# Changing a nanobody against a YqcC family protein

The target is a YqcC family protein from Neptunicella marina, possibly a single domain of it.

Target sequence: MNDKDIYLITKYLLTELERHLVASHKWQIAPLDIHQLNSTAPFSCDVMPFENWLQFIFIPKMHVLVDAKHPLPSNMQLLPMAEQSWAGESNLQALLSVLEQFDLHYAGDNA

Starting nanobody: QVQLQESGGGLVQAGGSLRLSCAASAAGFIIYQMGWYRQAPGKERAAAAAAYYGGVTVAADSVKGRFTISRDNAKNTVYLQMNSLKPEDTAVYYCAALAVGGEILGYWGQGTQVTVSS

The site spans helical target residues, including E18, V22, I34, L37, N38 and much of Q55 to D67, plus the loop from W27 to P31. Numbering is sequential along each chain, with no antibody scheme. All structures and binding effects here come from a prediction model, not from measurement.

Changes are always in the binder, and each candidate is built on and compared with the running best.

## V56P/G101P/L105I

In CDR2, V56 packs against target E18, R19 and V22. In CDR3, G101 grazes target V64, and L105 grazes I34 and N38. What do two prolines and an isoleucine do?

The set is computed to be strongly unfavorable, with no reliable pose. Proline restricts the backbone and may distort either loop.

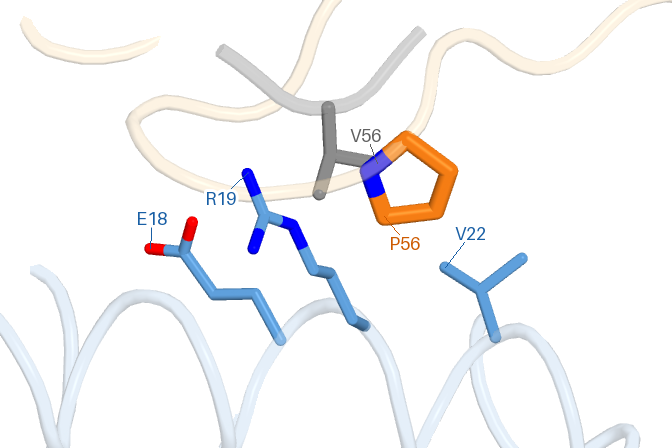
V56P on the earlier pose near target E18, R19 and V22, with the old side chain gray, the new orange and target residues blue. In every panel, a dashed line is a polar contact in that particular model; only those that persist from model to model count as bonds in the text.

## Y52F/V100L/L105Y

Y52 in CDR2 rests on target W27, V100 in CDR3 meets target P60, K61 and V64, and L105 is peripheral. How does removing a hydroxyl and enlarging two side chains fare?

This candidate is far inferior by the score and has no dependable pose. Crowding in CDR3 is possible, but no change is isolated.

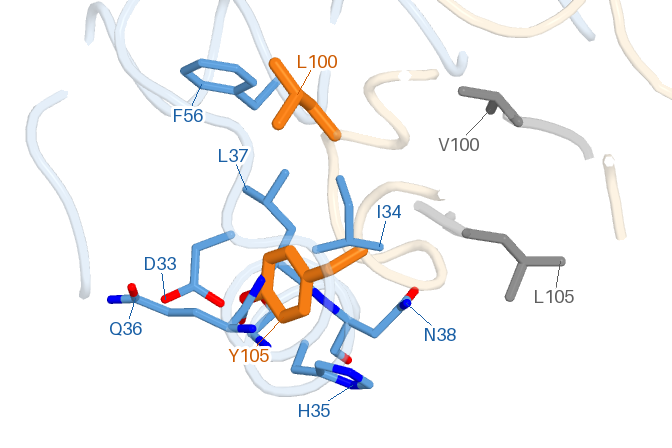
V100L/L105Y on the earlier pose, with target I34, L37, N38 and F56.

## I30L/Q33A

In CDR1, I30 lies against target H63 and V64, while Q33 only brushes target F56. What follows from reshaping one and shortening the other?

The pair is computed to be highly favorable and becomes the running best. L30 keeps both partners, and A33 has no steady contact. Binder Y37 gains a hydrogen bond to the backbone of target L32, which binder L98 now also contacts. Removing a polar side chain may let the surfaces settle together, though leucine could contribute too.

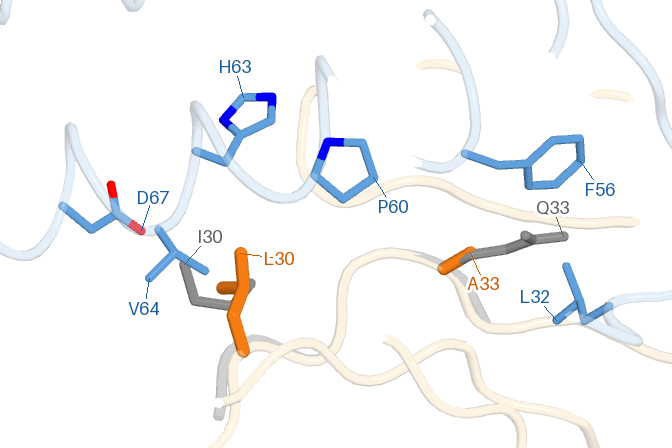
I30L/Q33A with target L32, F56, H63 and V64.

## Y53A/A97I/L105Y

Y53 in CDR2 packs against target H63 and D67 and hydrogen-bonds to D67. In CDR3, A97 skims target L32, and L105 has no steady partner. Can bulk move from one loop to the other?

The result is far inferior by the score, without a trustworthy pose. Alanine lacks both ring and hydroxyl, a plausible cost, although the larger residues may also interfere.

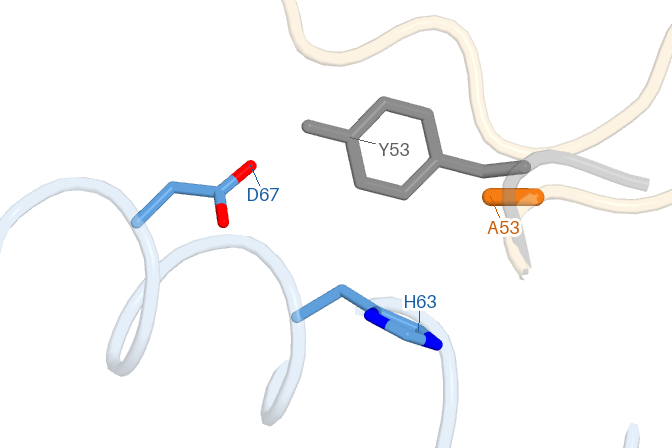
Y53A on the earlier pose, beside target H63 and D67.

## Y52I/I104L/L105I

Y52 now contacts target W27 and hydrogen-bonds to Q55. I104 in CDR3 meets target I57 and K61, and L105 remains unengaged. How do these aliphatic replacements compare?

They are computed to be very unfavorable, and the nanobody docks differently. I52 only grazes target L32 and L37, while L104 and, faintly, I105 meet L37 and S39. Losing the tyrosine may remove an anchor for the earlier pose.

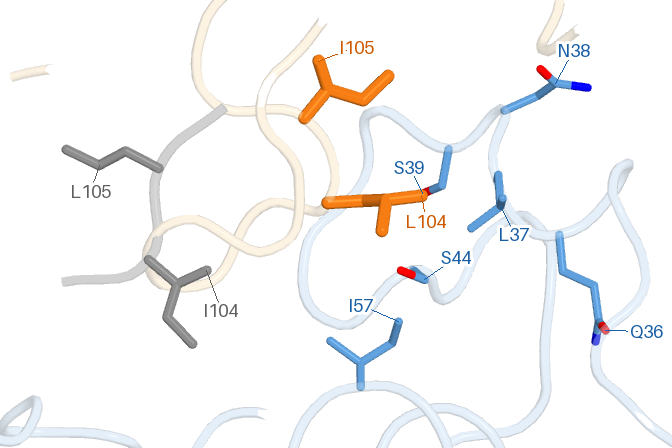
I104L/L105I with target L37 and S39, the old binder laid onto the new pose.

## G106M

G106 in CDR3 makes only glancing contact with target L32. What does a long side chain do here?

The candidate is superior by the score and becomes the running best. M106 packs against target P31, whose nonpolar ring probably suits flexible methionine. Binder Y32 trades its hydrogen bond to target E18 for one to the Q55 backbone. Binder Y52 bonds to the target I29 backbone, binder V56 reaches target W27, and binder Y37 leaves target A30 and P31.

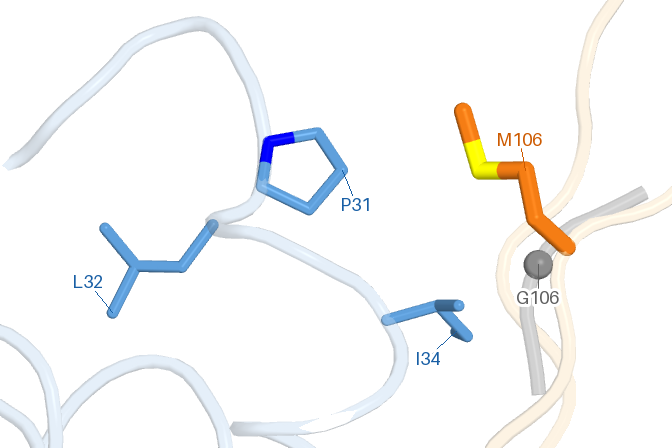
G106M with target P31, L32 and I34.

## L30T/G54A

L30 covers target H63 and V64, and G54 in CDR2 lies just within reach of target E18 and H63. What happens with threonine and alanine?

The model finds no reliable pose, and the pair is computed to be strongly unfavorable. Threonine offers V64 less nonpolar surface, and alanine may strain a turn that needs glycine.

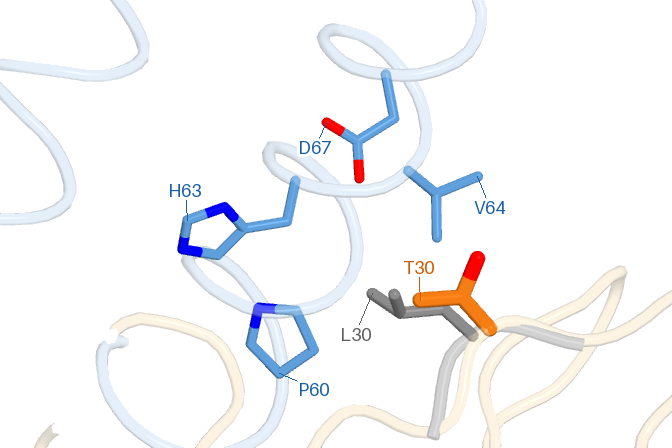
L30T with target P60, H63, V64 and D67.

## V58L/E103D/I104Y

V58 in CDR2 touches target I29. In CDR3, E103 rests on target N38, while I104 contacts L37 and K61 and bonds to N38 through its backbone. How do two larger residues and a shorter acid fare?

Together they are superior by the score, giving a new running best. L58 adds target W27, and D103 stays on N38. Y104 keeps the isoleucine's contacts, adds target I34, F56 and I57, and hydrogen-bonds to the F56 backbone. Binder L98 moves from target F56 to P31 and L37, and binder V100 leaves target V64. Tyrosine seems suited to this largely nonpolar pocket, though its share of the gain is not isolated.

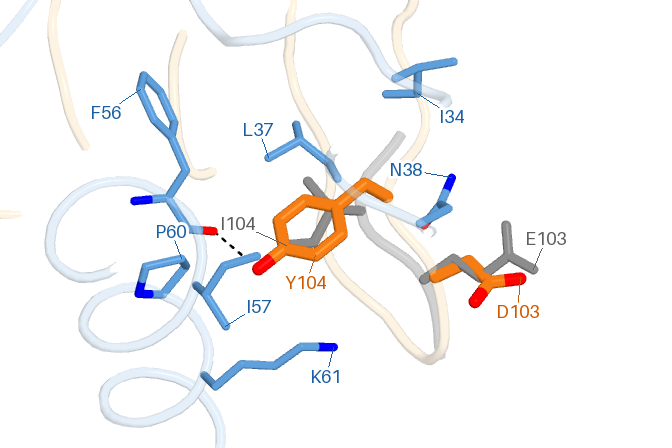
I104Y/E103D with target I34, L37, N38, F56, I57 and K61.

## Y32R/Y53I/L98M

Y32 in CDR1 lies against target Q55, I59 and P60, bonding to the Q55 backbone. Y53 engages target H63 and D67, and L98 in CDR3 contacts target P31 and L37. Can other side chains do these jobs?

This set is far inferior by the score and yields no credible pose. Two rings disappear and a charge arrives near nonpolar surface, either of which could matter.

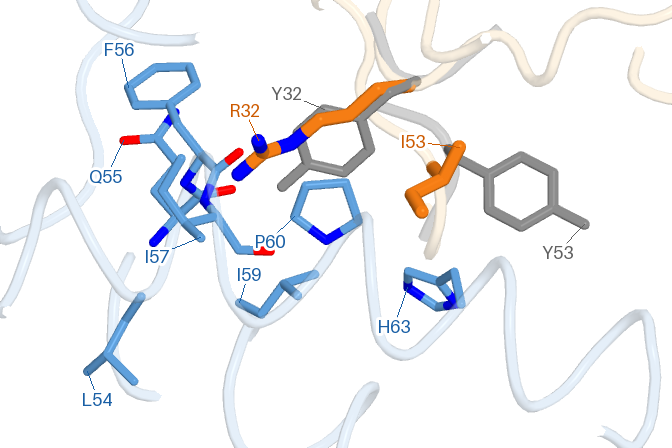
Y32R/Y53I on the earlier pose, with target Q55, I59, P60 and H63.

## G102M

G102 in CDR3 scarcely reaches target K61. Does methionine make a difference?

It is computed to be about neutral, so the running best stands. M102 still only brushes K61, and binder D103 loses its packing on target N38. The side chain probably points toward solvent.

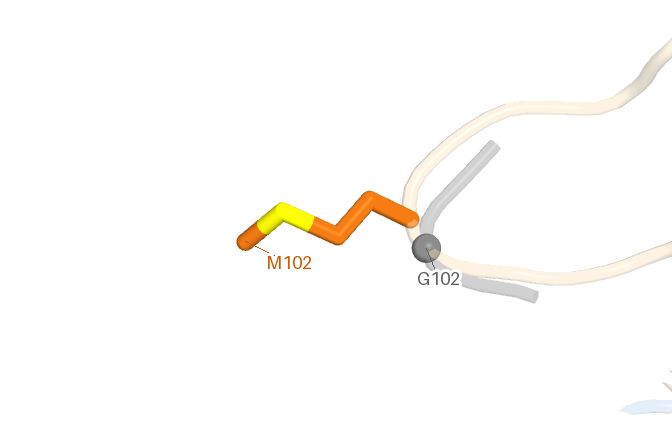
G102M, with no target residue close enough to draw.

## L30R/Y53F/V56L

L30 rests on target V64, Y53 bonds to target D67, and V56 contacts target E18, V22 and W27. What do arginine, phenylalanine and leucine bring?

They are computed to be highly unfavorable, with no dependable pose. Phenylalanine cannot make the D67 bond, arginine puts charge beside a valine, and leucine may crowd its neighbors; any could be responsible.

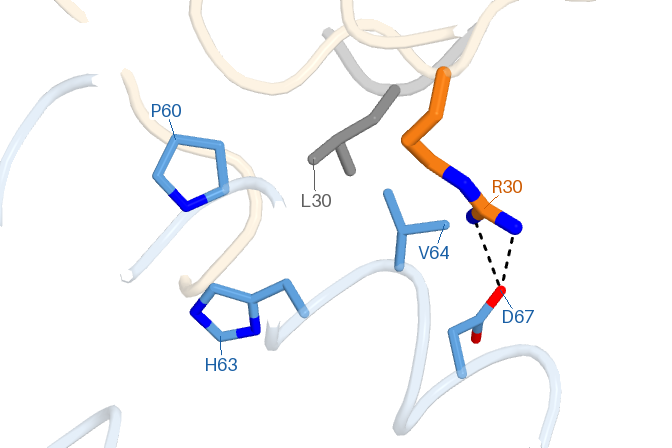
L30R with target P60, H63, V64 and D67.

## Y104A/M106L

Y104 sits among target I34, L37, N38, F56, I57 and K61, and M106 lies on target P31. What comes of shortening both?

The candidate is far inferior by the score, and its pose shifts. A104 has no steady contact, L106 moves to target F43, and binder L98 and D103 lose target L37 and N38, respectively. An emptied tyrosine pocket is the likeliest cause, though both changes may count.

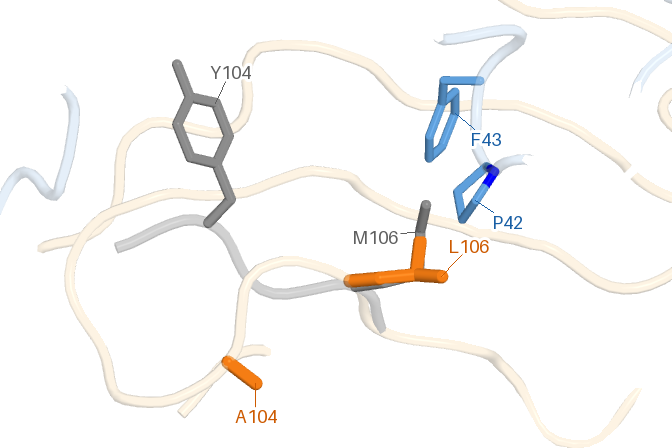
Y104A/M106L with target P42 and F43, the old binder laid onto the new pose.

## L30V/Y32H/A50P

L30 touches target V64, Y32 engages target Q55, I59 and P60, and A50 in CDR2 meets target I29. How do two smaller residues and a proline compare?

The combination is computed to be very unfavorable, and no reliable pose emerges. Valine and histidine may fall short of their partners, while proline could disturb the strand.

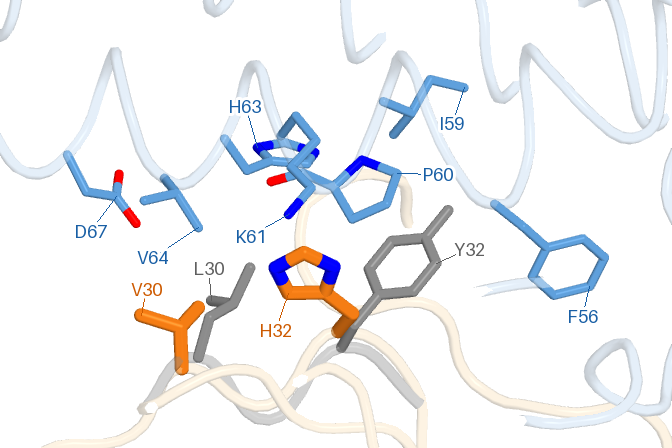
Y32H/L30V on the earlier pose, with target I59, P60 and V64.

## Y52F/V56T

Y52 packs against target W27 and F56 and hydrogen-bonds to Q55 and the I29 backbone. V56 contacts target E18, V22 and W27. What if one loses a hydroxyl and the other gains one?

The two designs are roughly level by the score, and the running best stays. F52 keeps only W27, while T56 retains valine's partners and adds hydrogen bonds to E18. Binder L98 trades target P31 for F56. The new bonds may offset those lost.

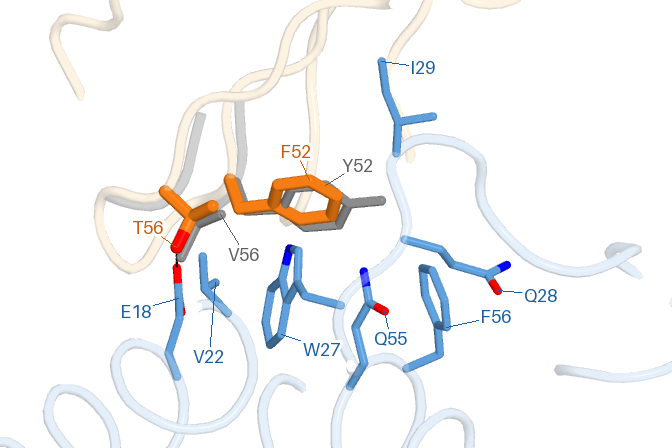
Y52F/V56T with target E18, V22, W27, I29 and Q55.

## D103T

D103 packs against target N38. Does its charge matter?

Threonine is computed to be about neutral and is not carried forward. T103 hydrogen-bonds to N38, suggesting that a small polar residue suffices.

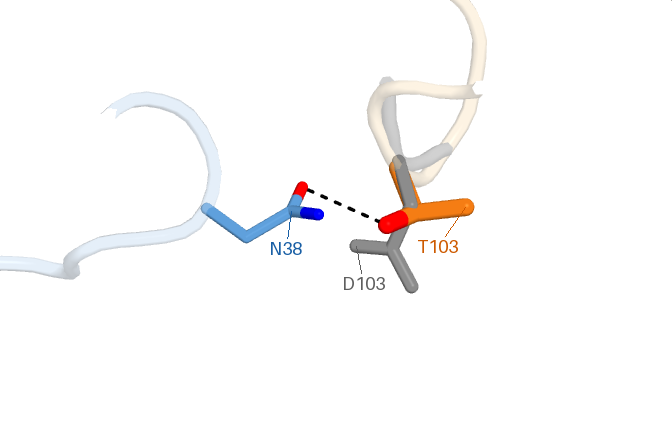
D103T beside target N38.

## Y52I/L58D

Y52 engages target W27, I29, Q55 and F56, while L58 covers W27 and I29. How do isoleucine and aspartate fare?

They are far inferior by the score, with no trustworthy pose. The ring at 52 is gone and a charge faces hydrophobic residues, both plausible penalties.

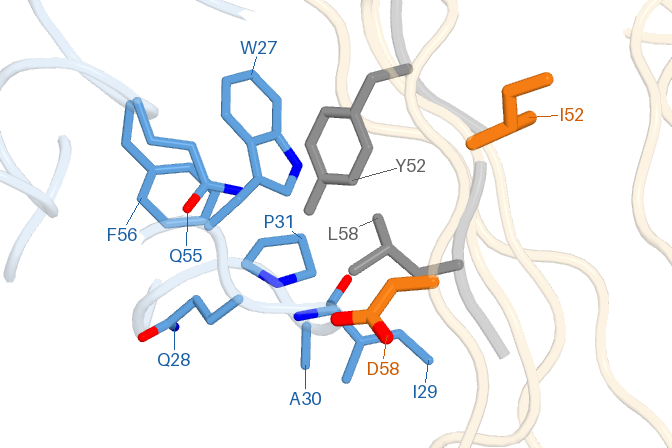
Y52I/L58D on the earlier pose, with target W27, I29, Q55 and F56.

## What this target wants

The overall best carries I30L/Q33A/V58L/E103D/I104Y/G106M. It is far superior to the start by the score, with a confidently predicted interface.

Final sequence: QVQLQESGGGLVQAGGSLRLSCAASAAGFLIYAMGWYRQAPGKERAAAAAAYYGGVTLAADSVKGRFTISRDNAKNTVYLQMNSLKPEDTAVYYCAALAVGGDYLMYWGQGTQVTVSS

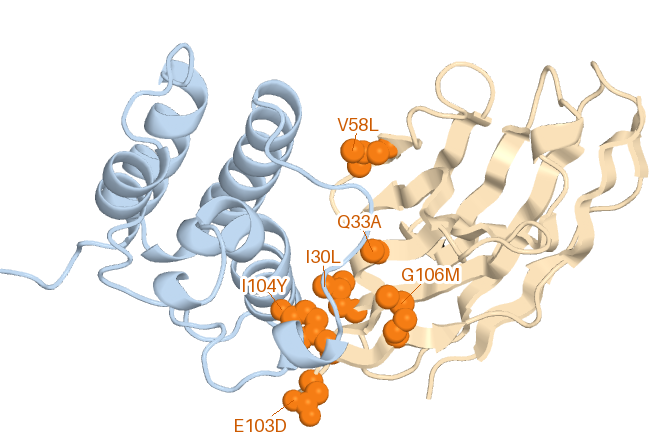
The final complex, with the target pale blue, the binder pale orange and changed side chains as orange spheres.

The predictions favor binder tyrosines that combine packing with hydrogen bonding: Y104 among target I34, L37, F56 and I57, Y32 by target Q55 and P60, and Y53 at target H63 and D67. Position 52 appears to need a ring against target W27, with phenylalanine tolerated alongside T56.

They also favor nonpolar binder residues around these anchors: L30 on target V64, paired with a small A33; L58 on target W27 and I29; and L98 and M106 on target P31. M106 is the only change shown to help on its own. Positions 102 and 103 look permissive, and 56 accepts valine or, alongside F52, threonine.

The predictions argue against shrinking the aromatic anchors, adding charge at 30, 32 or 58, and placing prolines in the binding loops. Those warnings all come from combined changes, so the blame on any one residue remains an inference.